# Side-chain swaps in an antibody Fv against a Pseudomonas nuclear transport factor 2 family protein

Target sequence: MSAQLVLSFVAAAERLDMAAMLKCLHPDCEFRNQPLPGWTVARGLPAVSRQLRALLWLVRDFKVLSIRKVKQVDGVLSFVRSERLNVLGRIVELEISAEFRFRDGRIVYWQDDFSLGELRSVLFKRCR

Starting Fv: VH: EVKLQESGPSLVKPSQTLSLTCSVTGDPFSKSKYSWIRQFPGNRLEYMGFVDSSGKTDYNPSLKSRISITRDTSKNQYYLDLNSVTTEDTAVYYCANEQYYYWGQGTTVTVSS VL: DIELTQSPATLSVTPGNSVSISCRASQSIRDDDEIVNFFWYQQKSHESPRLLIKYVVLLVSGIPSRFSGSGSGTDFTLSINSVETEDLAVYFCQQDNFDPYTFGGGTKLEIK

The site on this nuclear transport factor 2 family protein joined the N-terminal helix (A3, L7, A11, E14) to the strand from K63 to R68, and extended to E93 and E118. Everything said here about structures and outcomes comes from computational prediction, with nothing measured. Numbering is sequential along each chain. Each candidate was compared with the template, meaning the best design up to that point.

## The target's helix and adjoining strand

Candidate 1 carried VL Y55P in CDR-L2. The tyrosine had rested against target L7 and I67 and hydrogen bonded to the I67 backbone. By the score, the candidate was far inferior, and it had no reliable binding pose. Proline lacks both the aromatic ring and the hydroxyl, and it may also have distorted the loop.

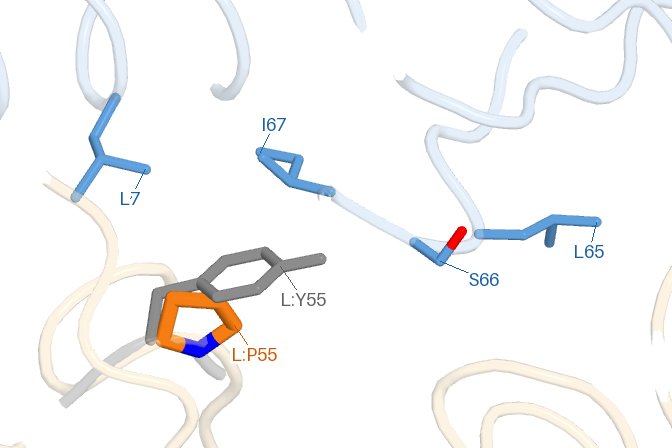
VL Y55P overlaid on the template's pose near target L7, L65, S66 and I67, with the old side chain gray, the new one orange and target residues blue. The close-ups each come from a single predicted structure, whose polar contacts are dashed; a bond that most other predictions lack is treated as absent in the text.

Candidate 2 combined VH Y101E with VL R30Y. In CDR-H3, Y101 had hydrogen bonded to target E14 and lain against K63 and L65, while R30 in CDR-L1 only grazed target Q4. The pair proved far inferior and could not be placed with confidence. Trading a ring for a negative charge near E14 was a plausible cause, but either swap could have been responsible.

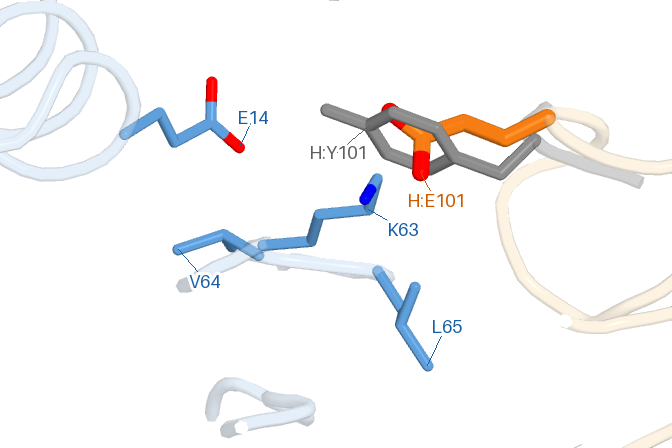
VH Y101E overlaid on the template's pose near target E14, K63, V64 and L65.

Candidate 3 paired VL D33V with VL Y55S. D33 had hydrogen bonded to the backbone of target M1, S2 and A3, and Y55 had covered L7 and I67. The score put this one far below the template, with no dependable pose. Aspartate suits the exposed backbone NH groups at the start of a helix, which valine's side chain cannot bond to, and serine offers little surface for packing. Both losses may have mattered.

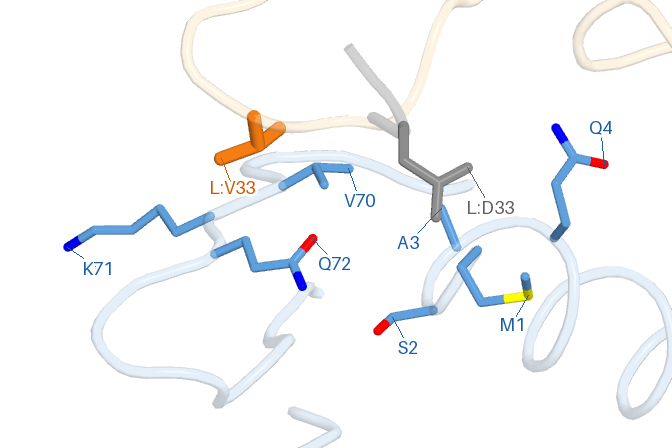
VL D33V overlaid on the template's pose near target M1 to Q4 and V70 to Q72.

Candidate 4 introduced VL Y55E and VL L58K. Both original residues had touched target L7, with Y55 also reaching I67 and L58 reaching A11. This design was inferior by a wide margin, and its placement was uncertain. Charges on a nonpolar patch probably cost too much to strip of water, though the two swaps could not be separated.

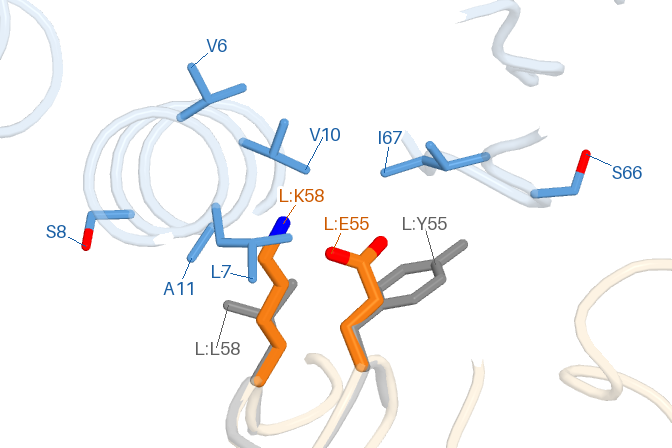
VL Y55E and L58K overlaid on the template's pose near target L7, V10, A11 and I67.

Candidate 5 had VH E98L alone. This CDR-H3 glutamate had formed a salt bridge with target R68 and hydrogen bonds with S66 and S82. The result was far inferior by the score, without a trustworthy pose. Leucine is similar in size but can make none of those bonds, so this spot appeared to need polar chemistry.

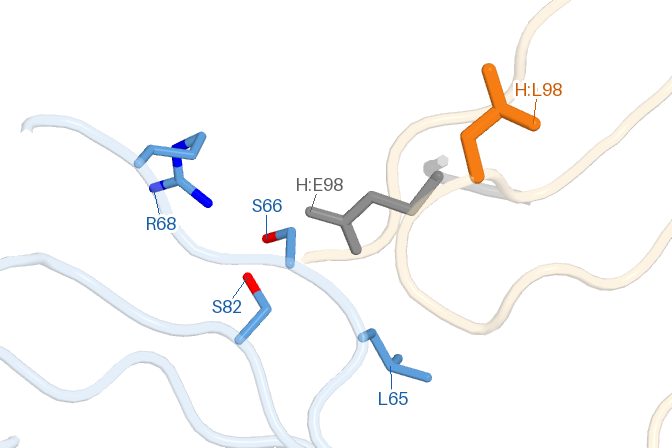
VH E98L overlaid on the template's pose near target L65, S66, R68 and S82.

Candidate 6 made the single swap VL R30V, at the arginine that brushed target Q4. It came out far inferior, and no convincing pose emerged. So faint a contact did not explain the result. The arginine may have supported CDR-L1 by balancing the acidic run from D31 to E34, which also left R30Y a suspect in candidate 2.

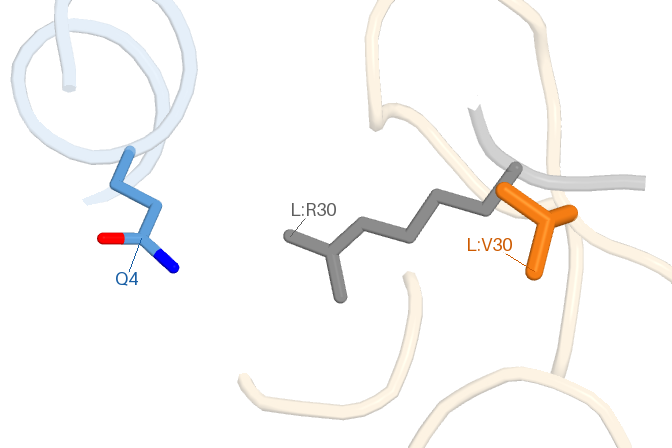
VL R30V beside target Q4.

## CDR-H1 and the region around target E93

Candidate 7 carried VH P28L, at a proline with no consistent target contact. It was superior by the score and became the template. The leucine made only glancing contact with target I91, E93 and K125. Elsewhere, VH Q99 gained a hydrogen bond to the target I67 backbone, while the bonds from VH S30 to target E93 and from VH E98 to target S82 disappeared. Removing proline's backbone constraint may have let the loop settle differently, since the new contacts alone explained little.

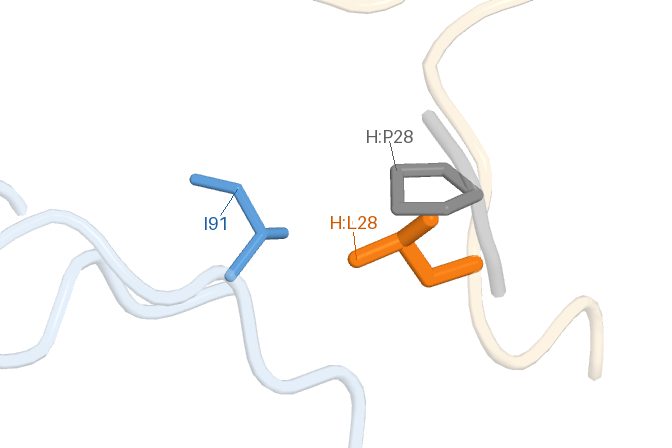
VH P28L beside target I91.

## The light-chain loops and neighboring CDR-H3

Candidate 8 added VL S61Y and VL D96E. S61 had just reached target E14, and D96 in CDR-L3 had formed a salt bridge with target R68. The candidate was far inferior to the new template and lacked a credible pose. Glutamate kept the charge, but its extra length could have misaligned the bridge, or the tyrosine could have crowded the helix.

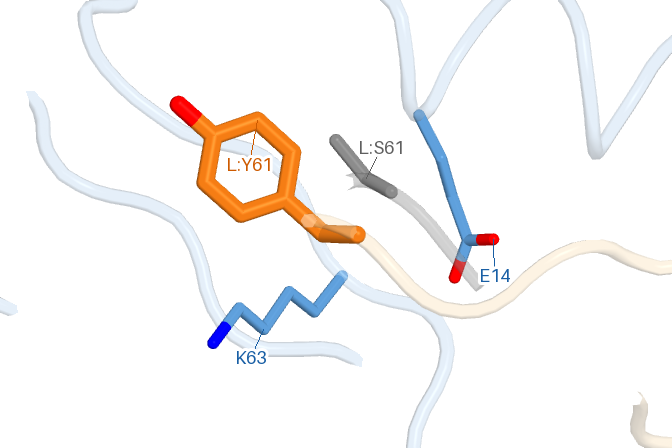
VL S61Y beside target E14 and K63.

Candidate 9 brought together VL N37Y and VL L58A. N37 had lightly touched target I67, and L58 had sat against L7 and A11. By the score, the combination was greatly inferior. Y37 packed against I67 and hydrogen bonded to its backbone, but A58 had no lasting contact, and VH Q99 lost its own bond to I67. Uncovering the helix may have outweighed the tyrosine's gains, although neither swap was tested alone.

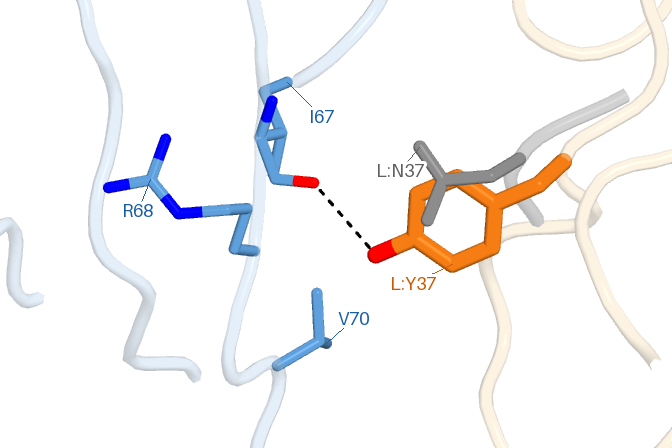
VL N37Y beside target I67, R68 and V70.

Candidate 10 carried VL D31E and VL E34L. D31 had made no regular target contact, and E34 had skimmed target A3. This pair was also far inferior. E31 still made no steady contact, while L34 settled against target V70 and Q72. In VH, K31 gained a backbone bond to target E93 and Q99 gained packing on L65, but Q99 lost its I67 bond and V2 left R84. These mixed shifts gave no clear explanation.

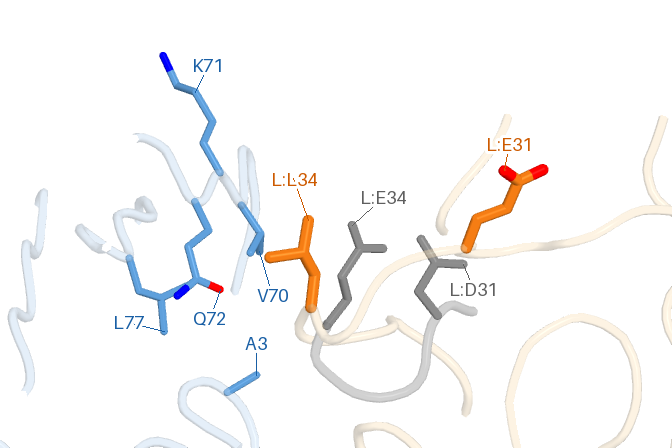
VL E34L and D31E near target A3, V70, K71, Q72 and L77.

Candidate 11 combined VH Y101N with VL S61G. The tyrosine had lain along target K63 and L65, and the serine had been at the fringe of E14. The score rated it far inferior, and the pose was unreliable. Asparagine, like the earlier glutamate, lacks a broad ring to cover that strand, though added flexibility from glycine could also have contributed.

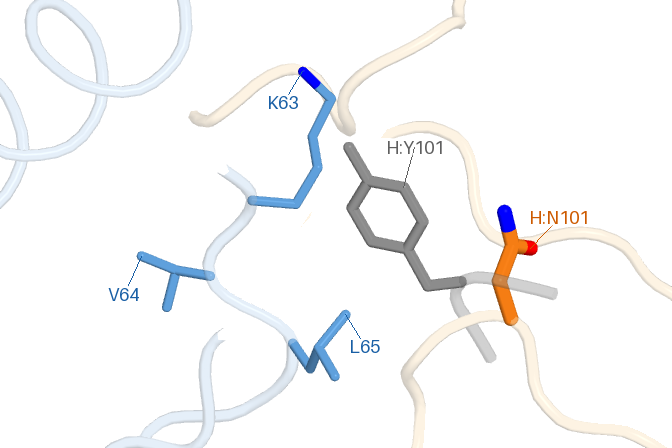
VH Y101N beside target K63, V64 and L65.

Candidate 12 had VL D33L and VL E34W. D33 had capped the backbone of target M1 to A3, with E34 making slight contact at A3. The design was far inferior and had no well-defined pose. As in candidate 3, a nonpolar residue at 33 could not cap the helix, and the bulky tryptophan may have compounded the problem.

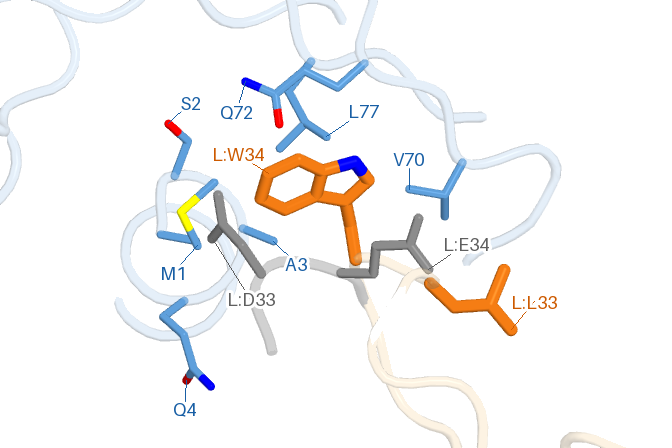
VL E34W and D33L near target M1 to Q4, V70, Q72 and L77.

## The helix flanks, from target K63 to Q72

Candidate 13 carried VL V57I and VL V60E in CDR-L2. V57 had only brushed target Q4, and V60 had no stable contact. The pair was superior by the score, and both swaps joined VH P28L in the template. I57 packed against target Q4 and L7, while E60 formed a salt bridge with K63 despite lying near the like-charged E14. VH Y101 and VL N37 gained bonds to the target backbone at V64 and I67, respectively. VL K54 lost its V64 bond and lay close to target K63. Fuller helix coverage and the new charge pair were both plausible contributors, but neither was isolated.

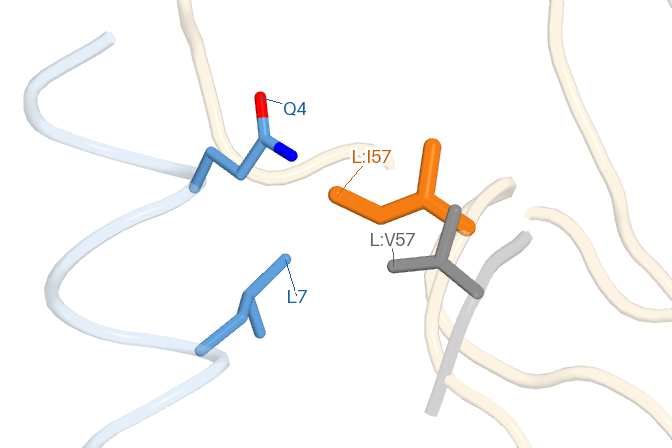
VL V57I beside target Q4 and L7.

Candidate 14 tested VL E34L alone, where the glutamate had grazed target A3 and Q72. It was about level with the template and was not kept. L34 packed on Q72 and VH K31 on target E118, but VL D33 lost its bonds to target M1 and S2, so gains and losses may have canceled. This cast suspicion on D31E in candidate 10, although the template had since changed.

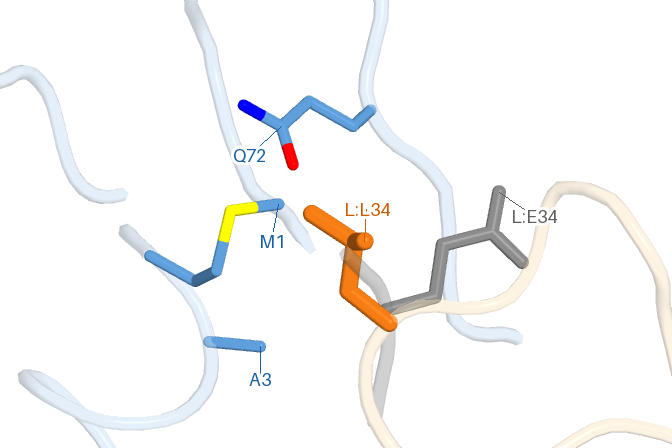
VL E34L beside target M1, A3 and Q72.

Candidate 15 paired VL E34L with VH D58V in CDR-H2. E34 had been marginal at target A3 and Q72, and D58 had no persistent contact. The score was essentially unchanged, so the template stayed. L34 lay against target V70, K71 and Q72, while V58 remained uninvolved. Extra packing at this rim seemed to offer little.

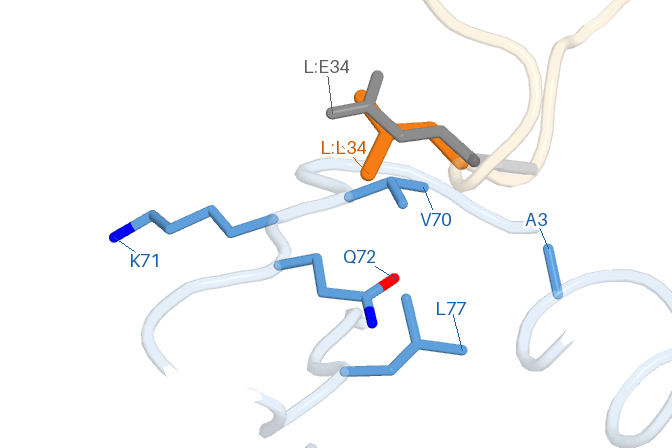
VL E34L beside target A3, V70, K71, Q72 and L77.

Candidate 16 joined VL E34L to VL L58M, replacing the glutamate near target A3 and Q72 and the leucine on L7 and A11. It was inferior by the score. L34 again met target V70 to Q72, but M58 shifted away from L7 to V10, A11 and E14. At target R68, the VH E98 salt bridge and the VL D96 backbone bond were lost, as was a like-charge approach from VH K33. Since E34L alone had been neutral, methionine was the likelier cause, perhaps by nudging the Fv out of register.

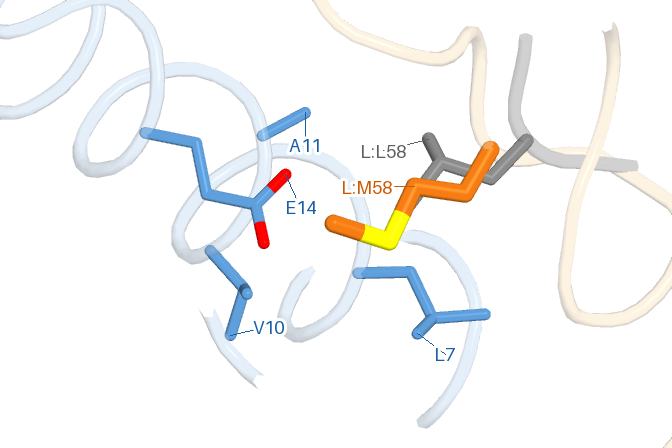
VL L58M beside target L7, V10, A11 and E14.

## The whole interface

The best design was candidate 13, carrying VH P28L, VL V57I and VL V60E. It was far superior to the starting Fv by the score, with moderate confidence in its predicted interface.

Final Fv: VH: EVKLQESGPSLVKPSQTLSLTCSVTGDLFSKSKYSWIRQFPGNRLEYMGFVDSSGKTDYNPSLKSRISITRDTSKNQYYLDLNSVTTEDTAVYYCANEQYYYWGQGTTVTVSS VL: DIELTQSPATLSVTPGNSVSISCRASQSIRDDDEIVNFFWYQQKSHESPRLLIKYVILLESGIPSRFSGSGSGTDFTLSINSVETEDLAVYFCQQDNFDPYTFGGGTKLEIK

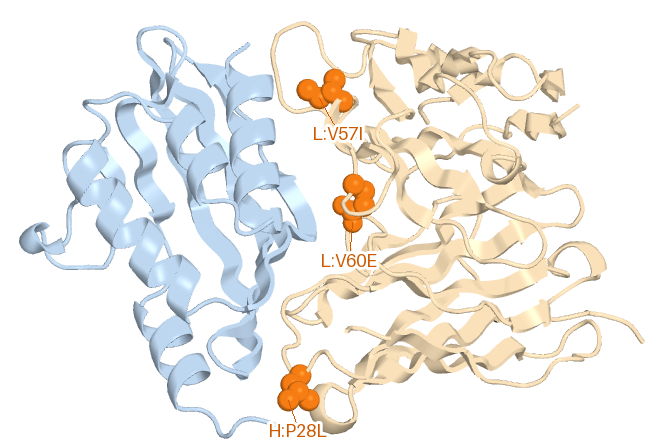
The final complex, with the target pale blue, the binder pale orange and side chains that differ from the start as orange spheres.

The predictions favor nonpolar cover over target L7, A11 and I67, supplied by tyrosine at VL 55, leucine at VL 58 and the unchanged VL I35. Around that patch, they favor acidic partners for target R68 at VH E98 and VL D96, an aspartate capping the helix at VL 33, and a tyrosine across target K63 and L65 at VH 101. They also favor leucine over proline at VH 28, and VL I57 together with VL E60. Apart from VH 28, VH 98 and VL 55, the evidence for these positions comes from paired swaps or modelled contacts alone.

The predictions argue against putting charges or small residues on the nonpolar patch, and against replacing the polar anchors with hydrophobic ones. They also favor keeping VL R30, whose importance was not apparent from its slight contact with the target.